The target was a DUF7684 domain-containing protein from Undibacterium, possibly a single domain of it: MNTAYLYTHPGSLNDQRLMSQNRYTHVLVIALTPASDQSRYEFCRKLVNDHLHYLMCWGAFAEEWEDSADEVICNVFESKSTPILTTSHSDETLEEVCWFAKYAALTANDEPRSLLIMEISERPEYAGAVEIVGADTGTAFDA

The starting design was a 65-residue minibinder: MDENFTKRQKLVIAQLAEVLSRFLDKDGEPKDIGFMVELHIKKNRRHFPDLSEEELFEAVIEYRR

Predicted structure:
């Protein structure tokens, strides 16, 4: 499985361009620092596209990010035939949400899965989540 | 009772029906990994404060019919 890590400071959400061109089927948002409602919504418009199947949110602001993603889905993707799934994991450890991303976040099709870990915080601290998801202990999404 | 769901709640039910199709047979019975059904229901219950876990599951099963 292809797993990537990206960091964005919440003050720079409007400057992030990569999301409109990404082809990730899965996104894990690590939401540790508040962002304005408008900037969060606009960033979710970049995350939510035709390739996205599952969005997982972790951290103190996980529910705000899930809610914003679901607003985008309702407003922009209302007529789509393939639902985009969202979850919040605010009461879990990083290891638990990585387990969910690896084993529980299943989708309807057999398309190869790719995961973007998107950290939104004051400073990058969670690049190690790539290793947890891609751990030598298992082959979750590529098996 | 399903006519009382908001647009957001209807979206979540459709999402759940899609993901649960991996963990349920066509009769709505859990396959070998039934705790995955419970896990997804629990994660999404926050959108349905007036429903129990069982009531949400039944609403998803109704939607699949």

The target site combined an acidic helical face (E63, E66, D67, D70), nonpolar side chains (I73, C74, L85, F100) and a loop running from L106 to A108. The binder met it with two helices. All structures and binding outcomes here were predicted by computation, and none was measured.

## Candidate 1: R8I, F23Q, L39D, R46L

Combining R8I and F23Q in helix 1 with L39D and R46L in helix 2 gave a large predicted loss against the starting design. Originally, binder R8 formed salt bridges with target D67 and D70, and binder R46 with target E66 and D67. Binder F23 and L39 rested on target L106 and F100, respectively. The candidate could not be placed reliably, and no single replacement could be blamed.

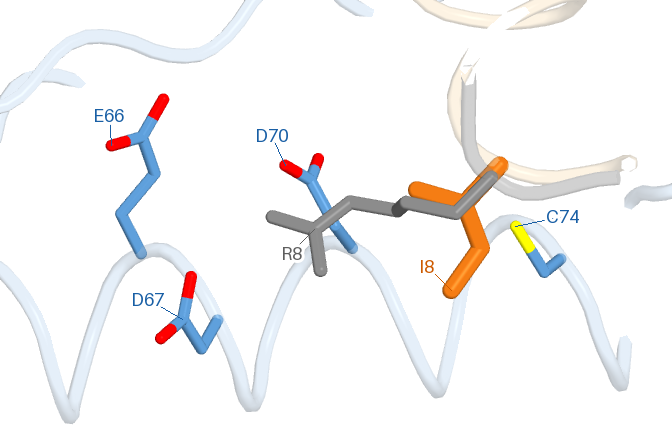
R8I is overlaid on the earlier pose, with the old side chain gray, the new one orange, and target E66, D67, D70 and C74 blue. The close-ups each come from a single predicted structure, whose polar contacts are dashed; the text goes by what most predictions agree on, which may be fewer bonds.

## Candidate 2: K43N

K43N in helix 2 ranked worse. The lysine had lain against target H89 and paired with target D91 and E92. The new binding mode was uncertain, but a short, neutral asparagine could not have kept those salt bridges.

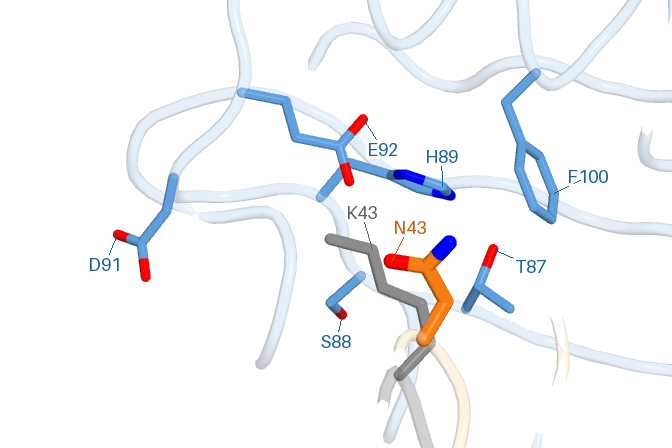
K43N is shown with target H89, D91 and E92.

## Candidate 3: R46Q

With R46Q alone, the binder was predicted to bind more weakly. The arginine had touched target E63 as well as bridging to E66 and D67. No dependable complex emerged, though the result suggested that polarity without charge was insufficient here.

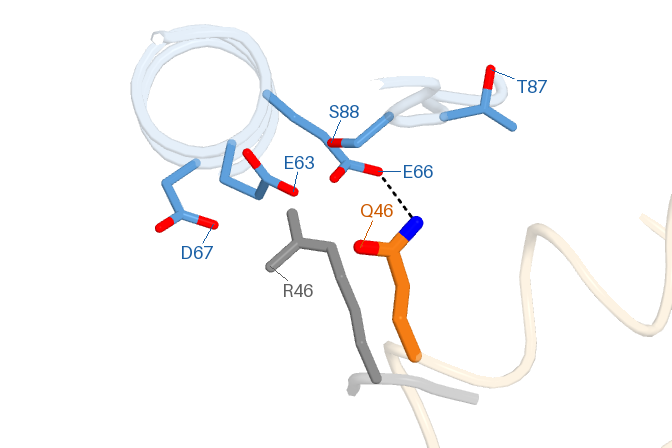
R46Q appears beside target E63, E66 and D67.

## Candidate 4: R46M

R46M was also predicted to diminish binding, again without a reliable placement. Methionine is long and flexible but uncharged, so reach alone apparently did not satisfy the target's acidic patch.

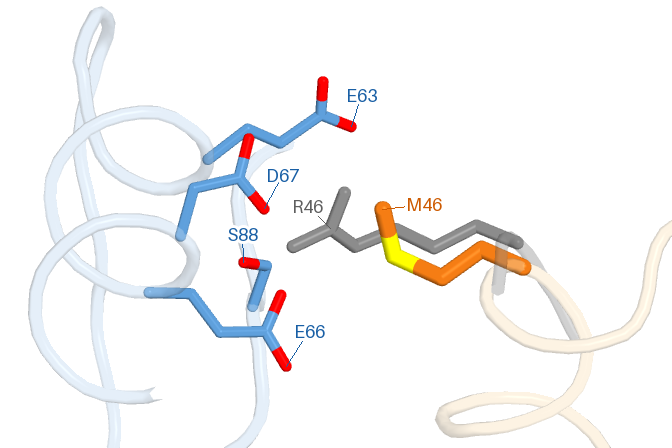
R46M is drawn with target E63, E66 and D67.

## Candidate 5: R8N, A14M, R22T, R46Q

Together, R8N, A14M and R22T in helix 1 and R46Q in helix 2 ranked far worse, leaving the starting design as the current lead. Binder A14 had only grazed target P83, whereas binder R22 had hydrogen-bonded to the backbone of target T107 and A108. Removing three interface arginines was a plausible cause, but the modelled complex was too uncertain to confirm it.

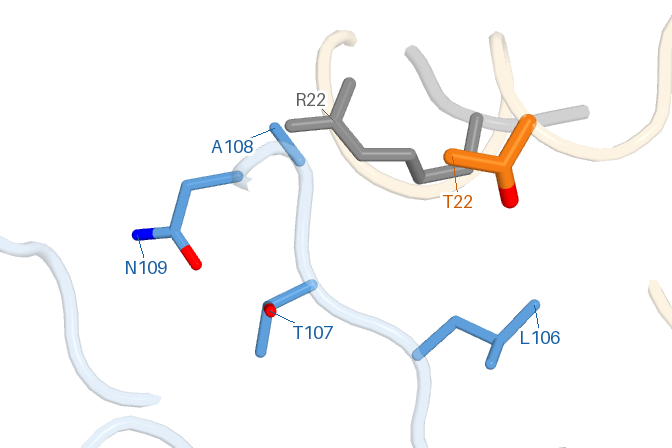
R22T is shown near target L106, T107 and A108.

## Candidate 6: G28S

The loop replacement G28S produced a large predicted gain and became the current lead. Neither glycine nor serine touched the target consistently. Elsewhere, binder R22 traded a hydrogen bond to the backbone of target T107 for one to L106 and gained contact with target L85. Binder F23 reached target A104, while binder K43 lost its bridge to target D91. Serine may have restrained the loop, but the contacts did not clearly explain the gain.

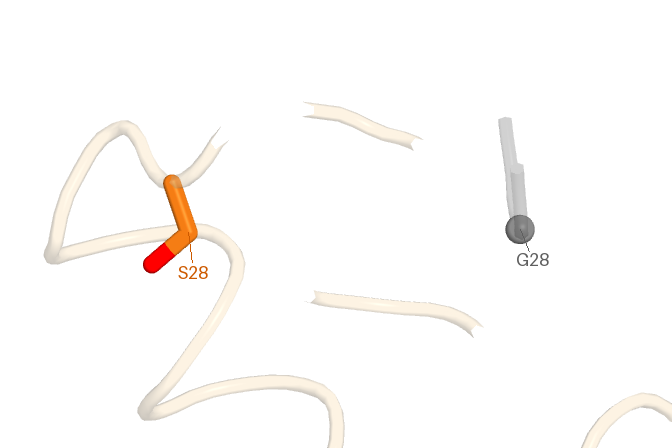
G28S is shown with the old binder overlaid on the new pose and no target residue close enough to draw.

## Candidate 7: L11I

L11I in helix 1 ranked far worse than the new lead. Leucine had nestled against target D70, I73 and C74, whereas isoleucine met target P83 instead. Branching closer to the backbone probably spoiled the fit despite the unchanged size.

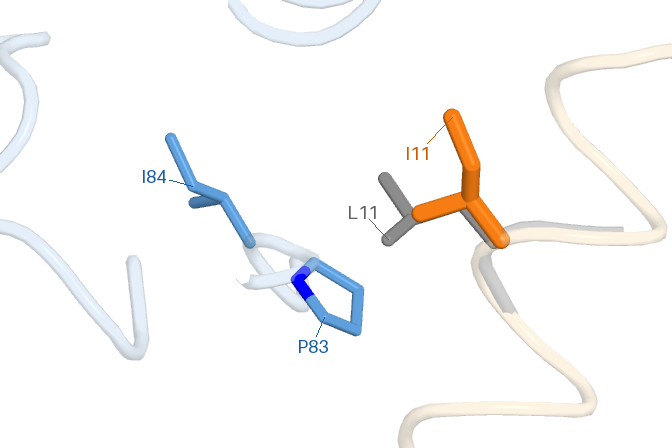
L11I appears with target P83 and I84, the old binder overlaid on the new pose.

## Candidate 8: Q15V

A large predicted loss followed Q15V in helix 1. Glutamine had hydrogen-bonded to target D70 and the I84 backbone while touching P83 and L85. Valine kept only the contact with target L85, suggesting that the amide's hydrogen bonds mattered.

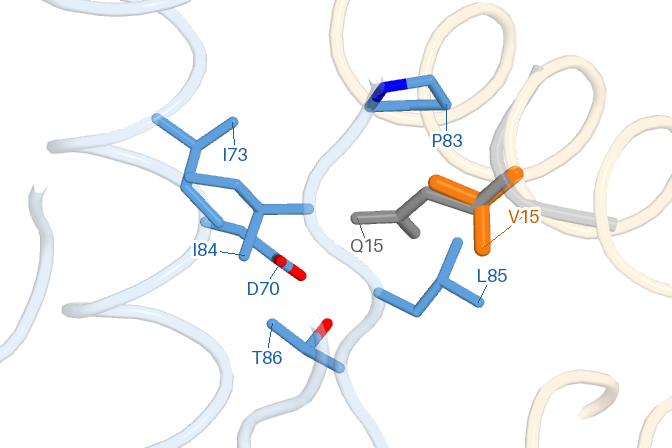
Q15V is drawn with target D70, P83, I84 and L85.

## Candidate 9: R8F, R22Y, G34E, N44R

The set R8F, R22Y, G34E and N44R was predicted to boost binding and joined G28S in the current lead. In helix 2, N44 had scarcely reached the target, but R44 formed salt bridges with target E66 and D70 and hydrogen bonds with target T86. Binder F8 gave up the arginine's salt bridges and lay against target D70 and E71. Binder Y22 stayed on the target's L106 to A108 loop without the backbone hydrogen bond, and binder position 34 made no lasting contact before or after. This candidate alone could not apportion the credit.

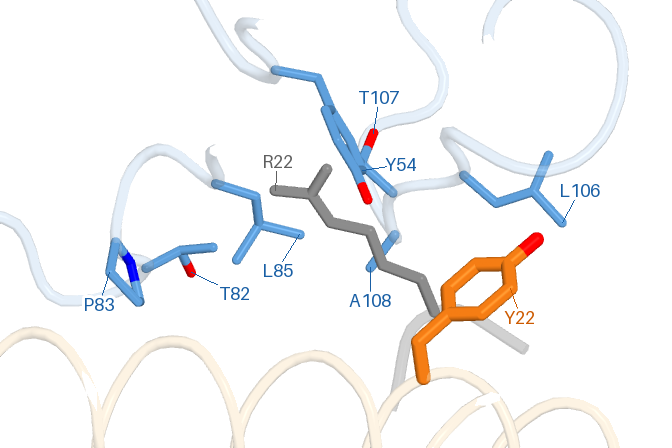
R22Y is shown with target L85, L106, T107 and A108.

## Candidate 10: R44V

With R44V, the binder was predicted to bind far more weakly. Valine merely brushed target T86, losing the hydrogen bonds there and the bridges to target E66 and D70. Binder L11 and Q15 also lost contacts with target D70, so the arginine may have helped organize its surroundings.

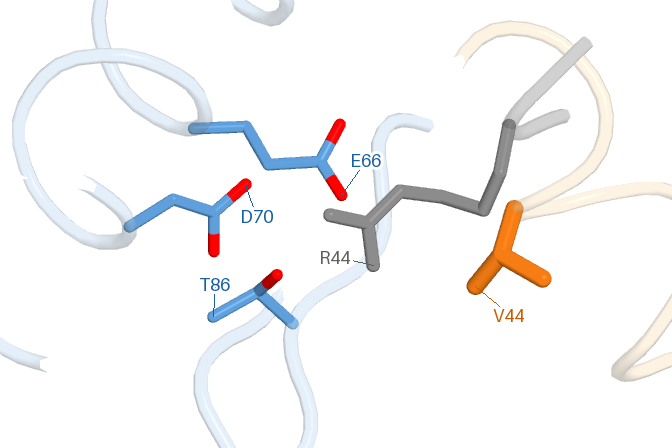
R44V appears beside target E66, D70 and T86.

## Candidate 11: A14L, V19I, H40L, R44Q

Introducing A14L, V19I, H40L and R44Q brought a large predicted loss, and the binder shifted on the target. In helix 1, L14 met target P83, and position 19 moved from target L85 to L106 and T107. In helix 2, L40 exchanged the histidine's hydrogen bond to target Y54 for nonpolar contacts. Binder Q44 still bonded to the target T86 backbone but made no salt bridges. The added packing apparently could not offset the lost polar interactions.

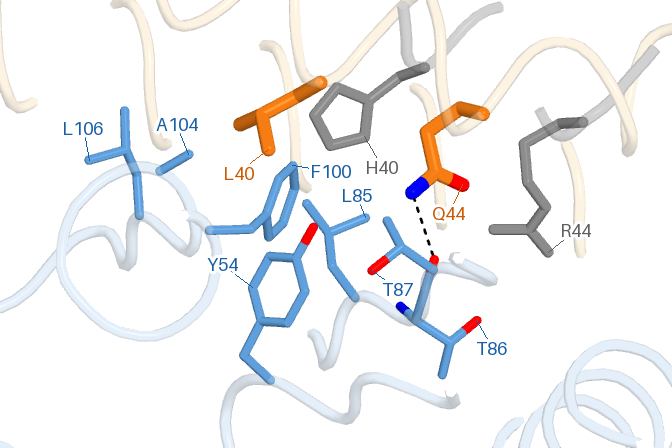
R44Q and H40L are drawn with target Y54, L85, T86, F100 and L106.

## Candidate 12: Y22R

The reversion Y22R ranked better and became the current lead. Arginine kept the tyrosine's loop contacts, added target L85, and hydrogen-bonded to the backbone of target H53, P83 and L106. Its guanidinium group can donate to several carbonyls at once, which probably suited this spot. The gain in candidate 9 therefore likely came from among the other replacements.

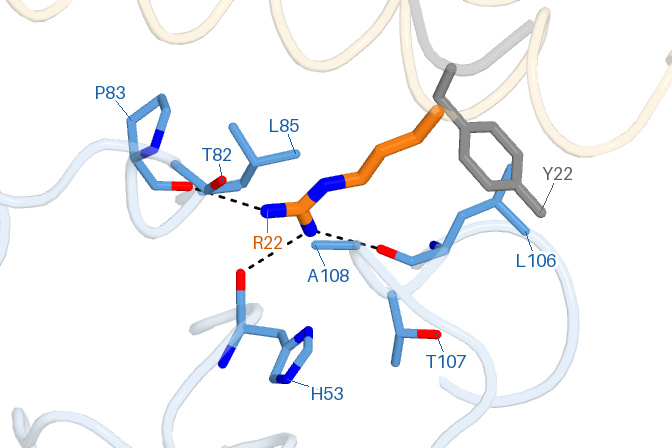
Y22R is shown with target H53, P83, L85 and L106.

## Candidate 13: L39Y

L39Y left predicted binding essentially unchanged and was not kept. In the current lead, leucine only skimmed target F100. Tyrosine leaned on that ring and hydrogen-bonded to target H89 and E92, yet these extra contacts brought no evident benefit.

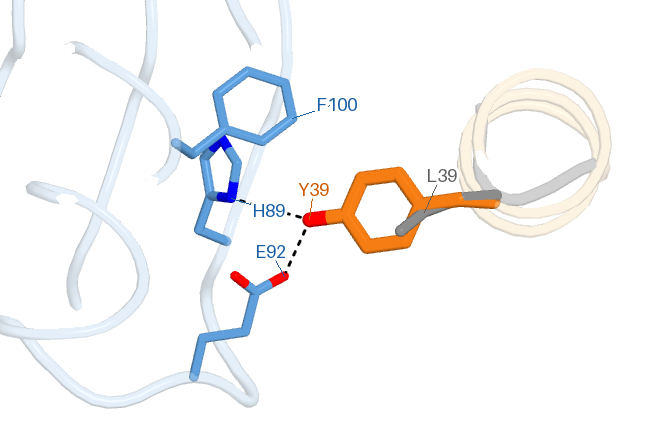
L39Y appears with target H89, E92 and F100.

## Candidate 14: R46F

R46F was predicted to diminish binding sharply. By now the arginine bridged target E63, E66 and D67, which an uncharged ring could not do. That probably explained the loss, although the candidate's placement was unreliable.

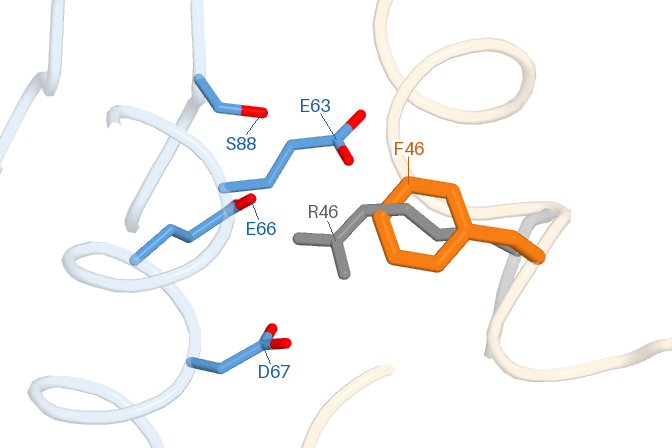
R46F is overlaid on the earlier pose beside target E63, E66 and D67.

## Candidate 15: L39W

L39W ranked about level with the current lead, which was retained. Tryptophan spread across target T87, H89 and F100, while binder H40 lost contact with target F100. As with tyrosine, the position seemed to tolerate bulk without rewarding it.

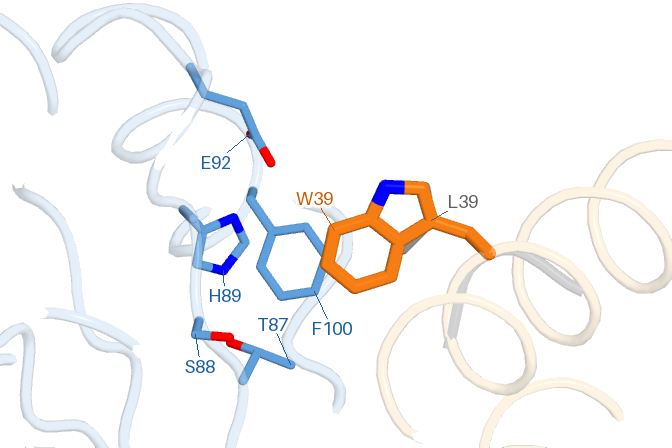
L39W is drawn with target T87, H89 and F100.

## Candidate 16: R46E

The charge reversal R46E caused a large predicted loss. The arginine's salt bridges vanished, and the glutamate sat close to the similarly charged target E63. Repulsion probably compounded the missing attraction.

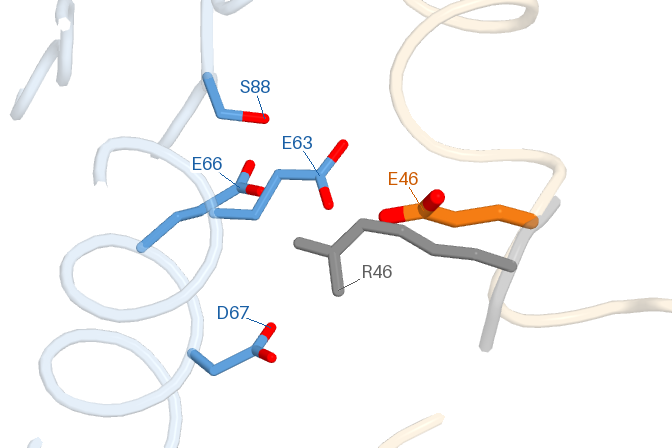
R46E is shown near target E63, E66 and D67.

## Candidate 17: L11M

L11M ranked far worse. Methionine touched target D70, I73 and C74 just as leucine had, so its own contacts did not explain the result. Nearby, binder Q15 lost its hydrogen bond to target D70, and binder K7 and F8 lost packing against target E78 and E71, respectively. As with isoleucine, leucine's exact shape seemed to matter.

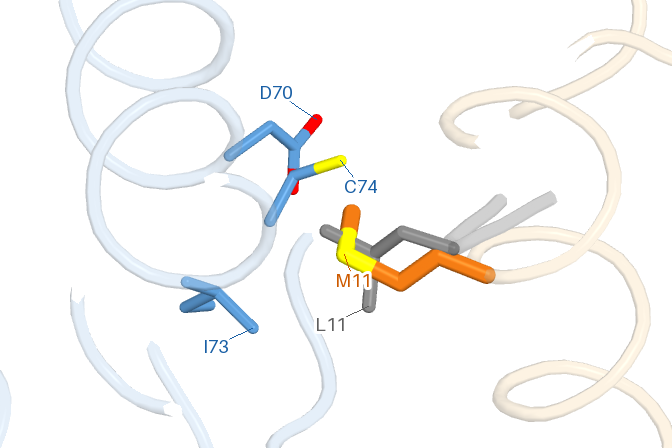
L11M appears with target D70, I73 and C74.

## The final design and the target's preferences

Candidate 12 was the best overall, carrying R8F, G28S, G34E and N44R. It ranked far better than the start and had a confidently predicted interface.

Its sequence was: MDENFTKFQKLVIAQLAEVLSRFLDKDSEPKDIEFMVELHIKKRRRHFPDLSEEELFEAVIEYRR

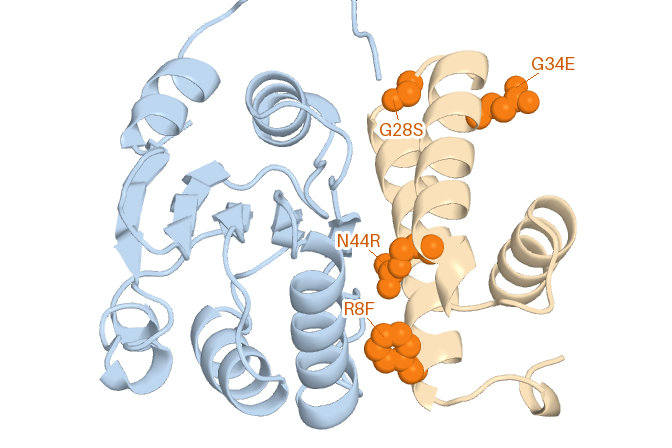
The final complex is shown with the target pale blue, the binder pale orange, and side chains that differ from the start as orange spheres.

The predictions favored long, positively charged side chains on binder helix 2: R44 facing target E66 and D70, R46 facing target E63, E66 and D67, and K43 facing target E92. On binder helix 1, they favored leucine at 11 against target I73 and C74, a hydrogen-bonding glutamine at 15, and arginine at 22 to engage the target backbone. Serine was preferred to glycine at binder loop position 28, for unclear reasons. Binder F8 and E34 were carried along without separate tests, and large aromatics at binder position 39 made little difference.

The changes to avoid were removing or reversing the positive charges on helix 2, reshaping binder L11 even conservatively, and trading hydrogen-bonding interface side chains for purely nonpolar ones.